The target is a DUF1320 domain-containing protein from Roseobacteraceae, and the sequence used here may be one domain of it.

Target sequence: MGRFVDIAGLIATFGEDELLQIAGTGDWNTPEGRSIDEAAIGRAIKYADSLVAGYVVARNPWIAQIADPADMPALLNGLAEDIVRYRLRNQAGVSGQMTETVEERYKAALHSLRDIASGKIDLTDPRDGGLLPVEAASDSVRISGGPLTAAPLAEAFLK

Starting design, a 63-residue minibinder: SSSRIRAALAELGDDNAEVVLPFLDDVEESDDDDGESLEEQLLRFVRPFPNYIRNRIEDIFSQ

Folding the sequences together gives this model.
Amino acid sequence: MGRFVDIAGLIATFGEDELLQIAGTGDWNTPEGRSIDEAAIGRAIKYADSLVAGYVVARNPWIAQIADPADMPALLNGLAEDIVRYRLRNQAGVSGQMTETVEERYKAALHSLRDIASGKIDLTDPRDGGLLPVEAASDSVRISGGPLTAAPLAEAFLK
Amino acid sequence: SSSRIRAALAELGDDNAEVVLPFLDDVEESDDDDGESLEEQLLRFVRPFPNYIRNRIEDIFSQ
Repeated sequence: MGRFVDIAGLIATFGEDELLQIAGTGDWNTPEGRSIDEAAIGRAIKYADSLVAGYVVARNPWIAQIADPADMPALLNGLAEDIVRYRLRNQAGVSGQMTETVEERYKAALHSLRDIASGKIDLTDPRDGGLLPVEAASDSVRISGGPLTAAPLAEAFLK
Repeated sequence: SSSRIRAALAELGDDNAEVVLPFLDDVEESDDDDGESLEEQLLRFVRPFPNYIRNRIEDIFSQ
């Protein structure tokens, strides 16, 4: 299970046939005897996870607390998927030959990661829902709200 | 100093060290110079990595 990407996401994005081509195992003469090589994909996922984390965690330390791809910003899932695809095709040799499109998407993913690292692209923690703090609006001006609710953000989440 | 970093990473030879190589390629291909040194960029990149990676990089730049 990866942090930014997992096998289910790769299948949903690229399709099982591609994954069988670039990371398949079993009898090449009998397509029904082939299966997705989860160990090879797992190594590529670990590579992509480390690469993405290196770019993004310094400016976005909250990312280090997320372990499940479903809880990550969707942008990071997509970037990691492109990196995994590139890694798998690069490792597959002749049978997984690199295409210009795969290489272009990989380079674009690194460019996006650099923009995230520099702050040109801002990430929002999807677990917080992007809610604005209510505290500034409820300071001393709103009498009915009380002076110090323990978690004004939690009240916003109740809607 | 890029060649010395790449040689040190090759000596480590592990999965974490391998990931640093594409970052170095990306930095060298970029025209974007925010006044941040190669050392500063590398140390920021490896922050989520095990400390031995950071220690090795710091050692090279202190030579």

The site is a helical surface. It includes the target's Tyr47, Ser50, Leu51, Ala53, Gly54, Tyr55, Val57, Ala58 and Leu110, along with its positively charged Arg43, Lys46, Arg87 and Arg114. The binder meets it with helix 2, helix 3 and the loop that follows. Nothing here is measured in a lab: all structures and outcomes are computational predictions. Mutations always refer to the binder.

## Variant 1: position 31

What does D31G do in the loop after helix 2?

Result: The variant is a better predicted binder, and D31G is carried forward. Neither Asp31 nor Gly31 keeps a steady contact with the target, so the contacts do not explain the gain. Added loop flexibility or one less negative charge may play a part.

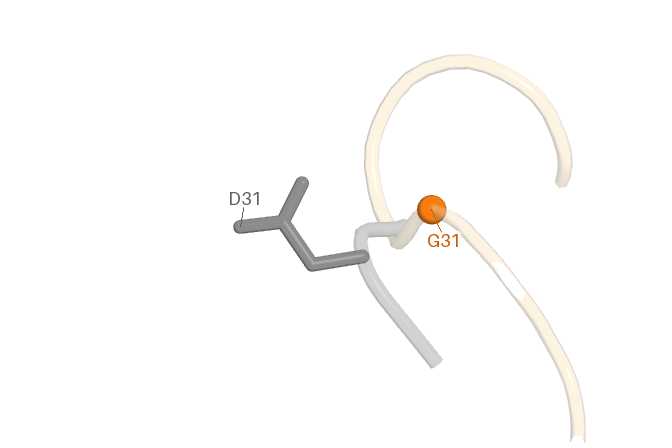
D31G, with the old binder laid onto the new pose and no target residue near enough to draw; close-ups show old side chains in gray, new ones in orange and target residues in blue. The close-ups each come from a single predicted structure, whose polar contacts are dashed; the description keeps to bonds found in a majority of the models.

## Variant 2: positions 23 and 47

How does F23L/R47Q, which alters helices 2 and 3, compare with the best design so far?

Result: It ranks far worse, with no reliable pose. The binder's Phe23 normally packs against the target's Tyr55, while its Arg47 only grazes the target's Ala58 and Ala154. Losing the aromatic pairing is the more plausible cause, though the two mutations cannot be separated.

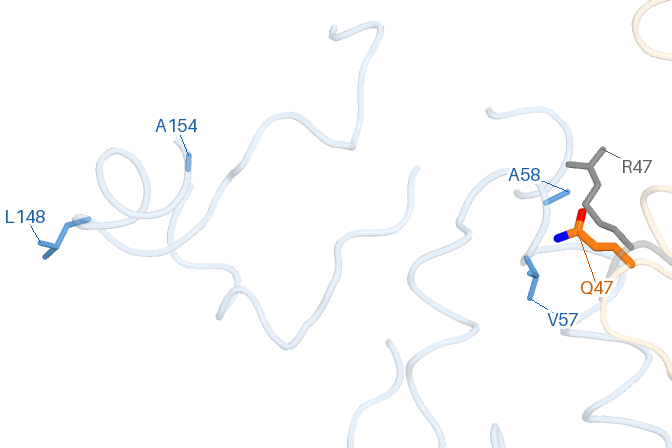
R47Q beside the target's Val57, Ala58, Leu148 and Ala154.

## Variant 3: position 48

What follows from P48Y, in the loop after helix 3?

Result: Predicted affinity is much lower. The binder's Pro48 lies against the target's Ala53, Gly54, Val57, Phe157 and Leu158, with a backbone hydrogen bond to Leu158. Tyr48 keeps only Val57, and the pose shifts. A compact, rigid proline probably fits this surface more closely than a long aromatic side chain can.

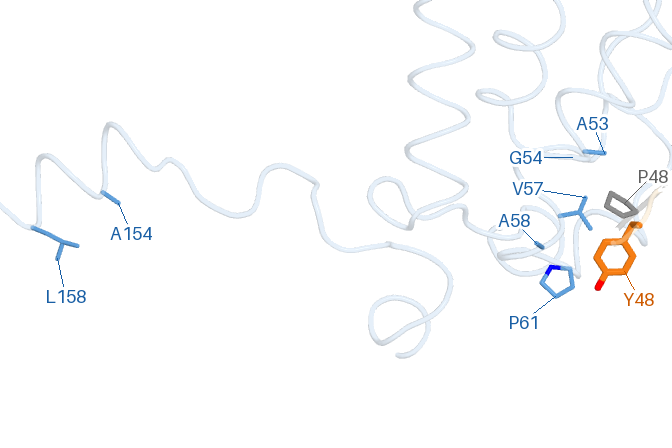
P48Y with the target's Ala53, Gly54, Val57, Ala58 and Leu158 among its neighbors.

## Variant 4: positions 19 and 47

How does V19A/R47I, in helices 2 and 3, fare?

Result: It comes out ahead in the prediction and becomes the best design so far. Like valine, the binder's Ala19 packs against the target's Tyr47, Ser50 and Leu51, while Ile47 just brushes the target's Leu158.

The pose shifts. The binder's Asp15 gains packing against the target's Arg43 and Tyr47 and a salt bridge to Arg87, while the binder's Ser30 and Phe45 lose contact with the target's Arg114 and Leu51, respectively. A smaller residue at 19 may let helix 2 settle differently, but neither mutation can be credited alone.

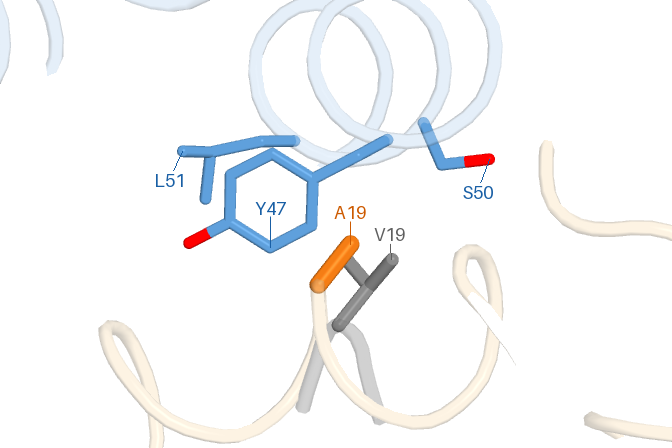
V19A against the target's Tyr47, Ser50 and Leu51.

## Variant 5: position 18

What happens when E18Q removes a charge from helix 2?

Result: The variant ranks about the same and is not kept. The binder's Glu18 packs against the target's Tyr47 and Arg87 and forms a salt bridge with the arginine. Gln18 retains the tyrosine contact and hydrogen-bonds to Arg87, so a neutral polar partner appears sufficient.

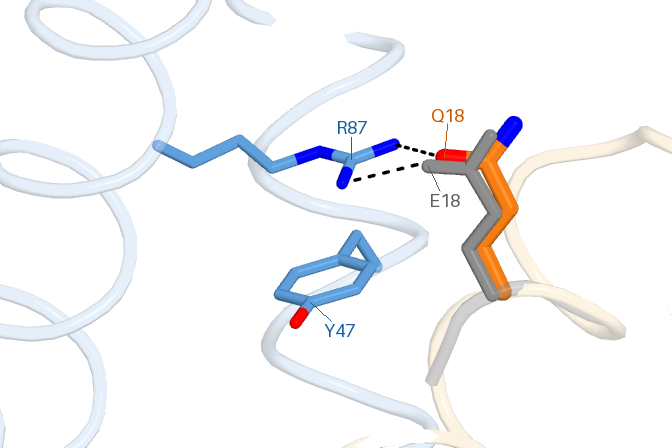
E18Q next to the target's Tyr47 and Arg87.

## Variant 6: position 45

What is the effect of F45M in helix 3?

Result: The modelled interaction gets much weaker. The binder's Phe45 covers the target's Gly54 and Tyr55, whereas Met45 reaches only Gly54. Glycine has no side chain and leaves room for a flat ring to lie against the helix. Methionine is hydrophobic too, but apparently cannot supply that shape.

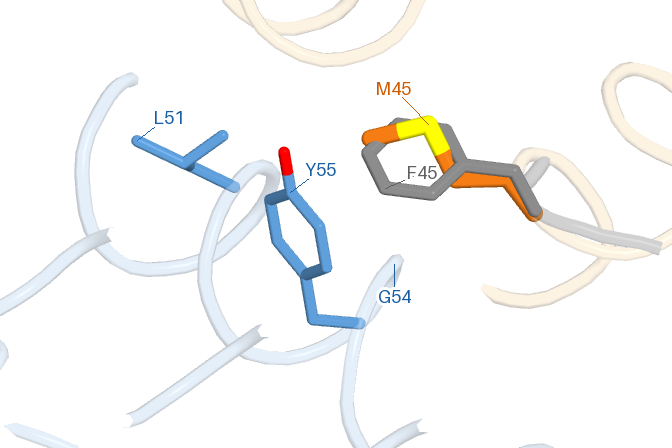
F45M by the target's Leu51, Gly54 and Tyr55.

## Variant 7: positions 22 and 45

Where does P22D/F45I, one mutation in each contacting helix, rank?

Result: It falls far behind in the prediction and has no dependable pose. In the best design so far, the binder's Pro22 packs against the target's Leu51, and Phe45 against the target's Gly54 and Tyr55. Given the methionine result, losing the ring is a reasonable suspect, but this pair cannot show what Asp22 does alone.

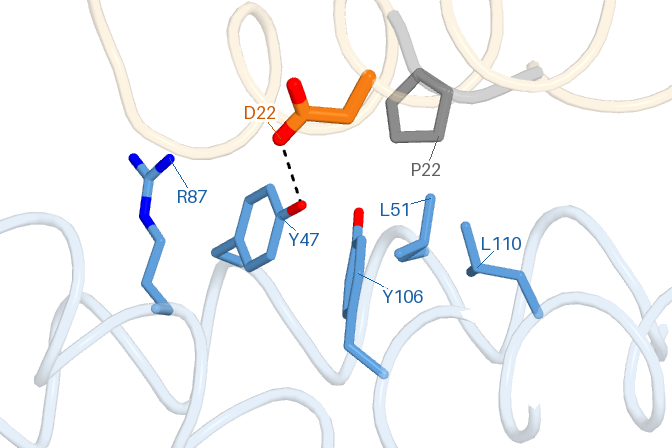
P22D near the target's Tyr47, Leu51, Arg87, Tyr106 and Leu110.

## Variant 8: position 49

How does the design respond to F49T, in the loop after helix 3?

Result: It is a far poorer predicted binder, and its placement on the target becomes uncertain. The binder's Phe49 packs against the target's Ser50, a modest contact for so large an effect. The ring may also support the loop's shape in a way that small, polar threonine cannot.

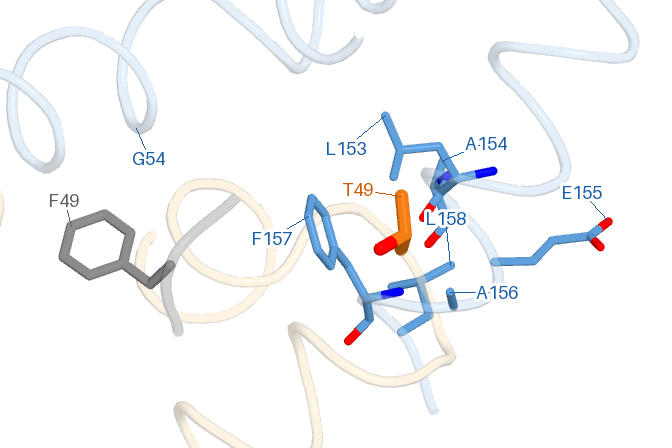
F49T laid onto the earlier pose, with the target's Gly54 and Leu153 through Leu158.

## Variant 9: positions 16 and 19

What comes of placing two charges on helix 2 with N16D/A19K?

Result: Predicted affinity is far lower, and no convincing pose emerges. The binder's Asn16 ordinarily rests against the target's Lys46 and hydrogen-bonds to Ser50. The binder's Ala19 sits against the target's Tyr47, Ser50 and Leu51, where a long, charged lysine would plausibly be crowded. This variant alone cannot assign the loss to either mutation.

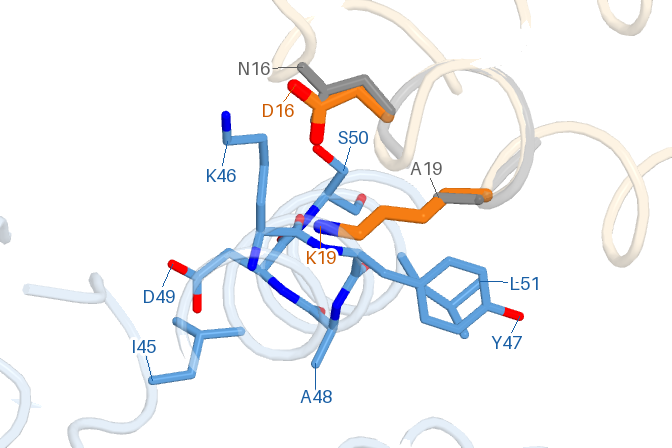
N16D/A19K laid onto the earlier pose, alongside the target's Ile45 through Leu51.

## Variant 10: positions 45 and 47

What does F45T/I47T do to helix 3?

Result: The design ranks much worse and cannot be placed with confidence. The binder's Ile47 only skims the target's Leu158, so removing Phe45 from the target's Gly54 and Tyr55 is the likelier cause. Two threonines could also destabilize the helix, and neither is tested alone.

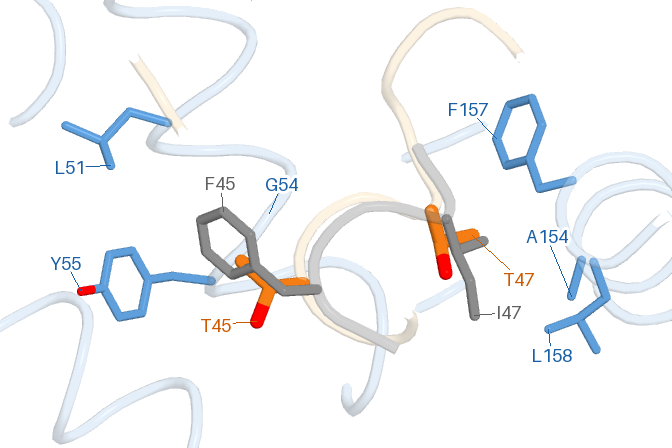
F45T/I47T laid onto the earlier pose, with the target's Leu51, Gly54, Tyr55, Ala154, Phe157 and Leu158.

## Variant 11: position 16

How does N16D perform by itself?

Result: Predicted affinity is essentially unchanged, and the mutation is not kept. The binder's Asp16 preserves asparagine's packing on the target's Lys46 and hydrogen bond to Ser50, and adds a salt bridge to Lys46. Exposed salt bridges often bring little benefit, since water already solvates both charges. The result points to A19K as the damaging mutation in variant 9.

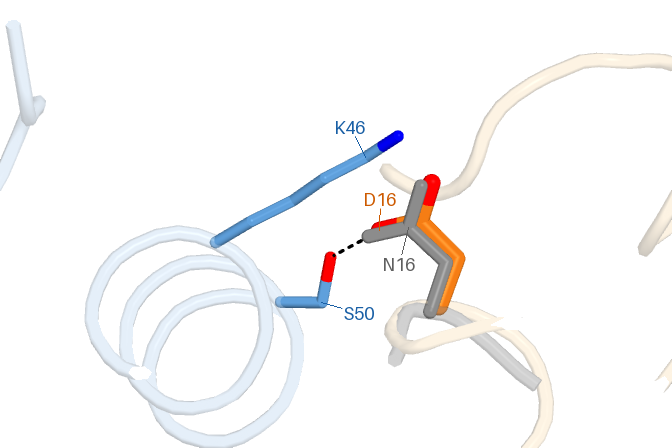
N16D beside the target's Lys46 and Ser50.

## Variant 12: positions 15 and 55

What is the outcome of D15G/N55A, in helices 2 and 4?

Result: The modelled interaction gets weaker. The binder's Asp15 packs against the target's Arg43 and Tyr47 and pairs with the charge of Arg87, but Gly15 scarcely reaches Tyr47 and Arg87. The binder's Asn16 also loses its packing on the target's Lys46. Binder position 55 has no lasting target contact in either form, making D15G the probable, though unconfirmed, cause.

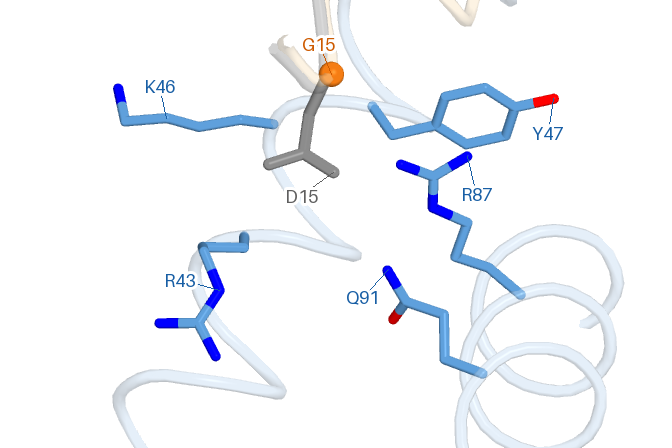
D15G among the target's Arg43, Lys46, Tyr47, Arg87 and Gln91.

## Variant 13: position 49

What happens when F49W puts a larger ring in the loop?

Result: The variant comes out far behind in the prediction. The binder's Trp49 still packs on the target's Ser50 and adds a hydrogen bond to its backbone. Elsewhere, however, the binder's Asp15 loses the target's Tyr47, and its Arg44 loses the target's Ala58. With threonine also disfavored, this position seems to need phenylalanine's particular size and shape.

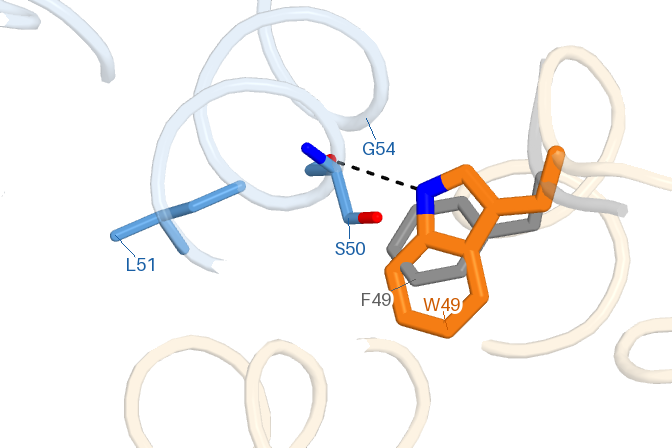
F49W by the target's Ser50, Leu51 and Gly54.

## Variant 14: position 47

What does I47S change in helix 3?

Result: The ranking holds about level, and isoleucine stays. The binder's Ile47 has only a glancing contact with the target's Leu158, and Ser47 has no steady contact. This tolerance supports the suspicion that positions 23 and 45 drive the losses in variants 2 and 10.

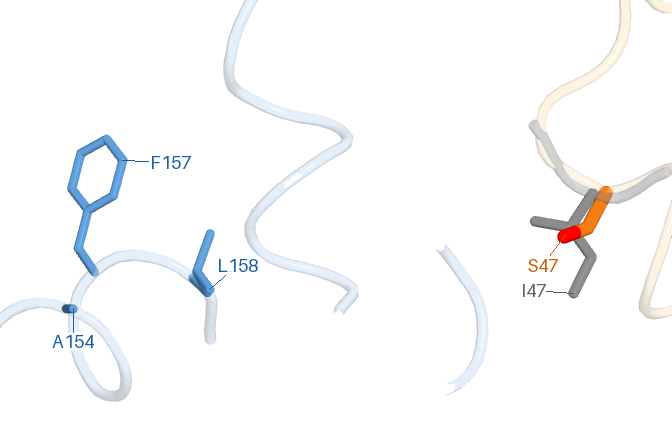
I47S near the target's Ala154, Phe157 and Leu158.

## Variant 15: position 19

How does A19S, which adds a hydroxyl on helix 2, compare?

Result: It is a comparable predicted binder, and alanine is retained. The binder's Ser19 touches the same target residues, Tyr47, Ser50 and Leu51. Together with the valine and lysine designs, this suggests that small size matters more here than strict hydrophobicity.

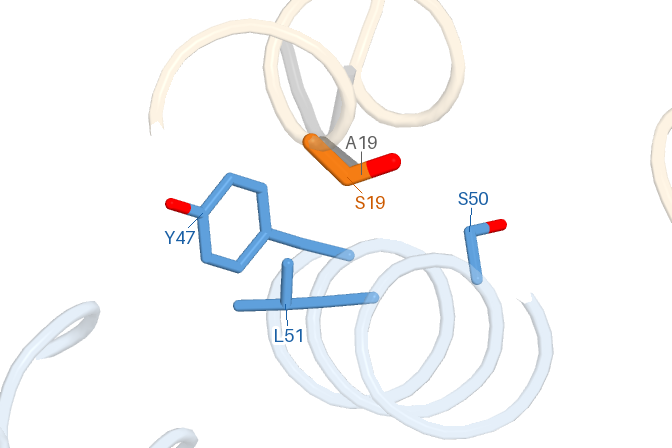
A19S against the target's Tyr47, Ser50 and Leu51.

## Variant 16: position 45

What does F45R do to the design?

Result: Predicted affinity drops sharply. Where the binder's Phe45 packs on the target's Gly54 and Tyr55, Arg45 merely grazes them and Ala117. The binder's Phe23 gains contacts with the target's Leu51 and Gly54, but these do not make up the loss. A flexible, charged side chain seems a poor match for this largely nonpolar patch.

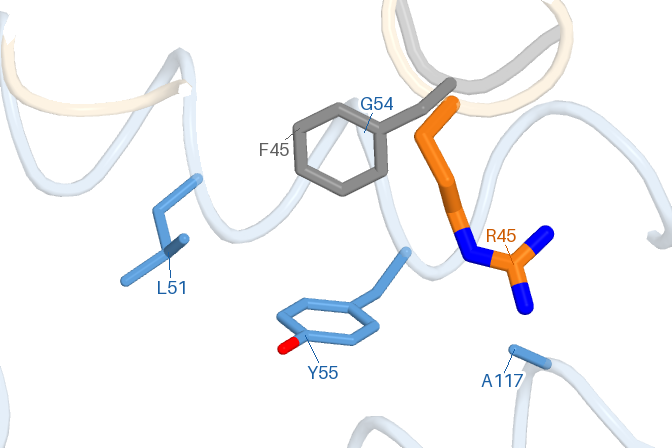
F45R with the target's Leu51, Gly54, Tyr55 and Ala117.

## Variant 17: position 22

How does P22D fare by itself?

Result: The modelled interaction gets stronger, and the mutation is kept. The binder's Pro22 packs on the target's Leu51, whereas Asp22 packs on and hydrogen-bonds to the target's Tyr47. The pose shifts: the binder's Asp26, Ser30 and Phe45 gain packing against the target's Leu110, Arg114 and Leu51, respectively, while its Asn16 loses the target's Lys46.

The new hydrogen bond may help, as may removing a proline from within a helix. The result also points to F45I as the source of the loss in variant 7.

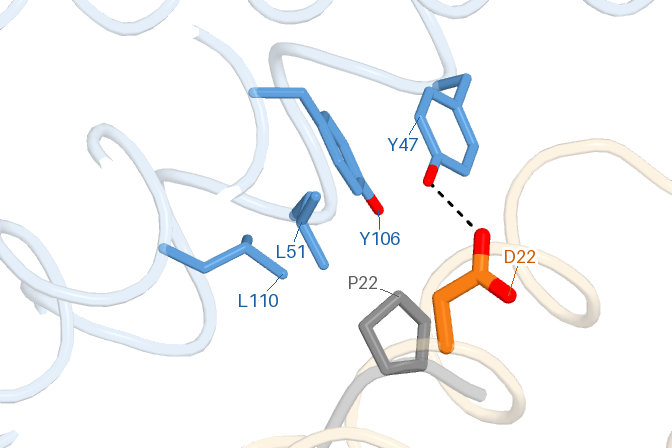
P22D beside the target's Tyr47, Leu51, Tyr106 and Leu110.

## What the target wants

The best design overall carries V19A/P22D/D31G/R47I. It ranks far better than the starting design, and its interface is predicted with confidence.

Final sequence: SSSRIRAALAELGDDNAEAVLDFLDDVEESGDDDGESLEEQLLRFVIPFPNYIRNRIEDIFSQ

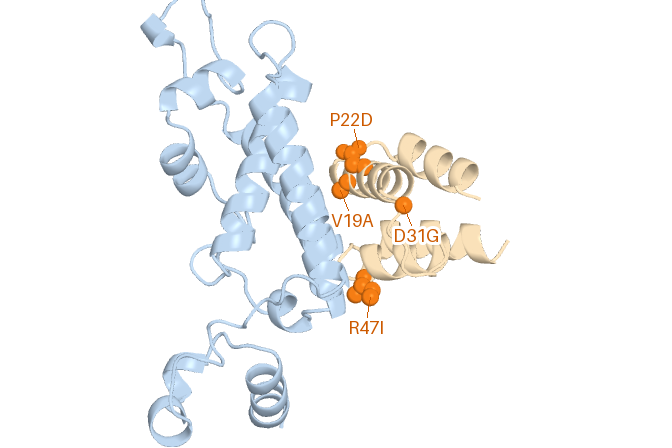
The final complex, with the target in pale blue, the binder in pale orange and side chains that differ from the start as orange spheres.

The predictions favor a closely fitted nonpolar core: the binder's Phe45 over the target's Leu51, Gly54 and Tyr55, Pro48 against the target's Ala53, Gly54 and Val57, and Phe49 on the target's Ser50. Every variant altering one of these three ranks far worse. The binder's Phe23, against the target's Tyr55, also looks worth keeping, though it is changed only in a pair.

Along helix 2, the predictions favor a small residue at 19, alanine or serine, and aspartate at 22 to hydrogen-bond with the target's Tyr47. The binder's Asp15 appears useful opposite the target's Arg87, and its Asp26, never varied, meets the target's Tyr55 and Arg114. Binder positions 16 and 18 accept either an acid or its amide, and 47 accepts isoleucine or serine. Glycine is favored at 31 despite making no steady contact.

The changes to avoid, by these predictions, are losing the ring at 45, tyrosine at 48, a smaller or larger replacement at 49, and probably lysine at 19 or glycine at 15.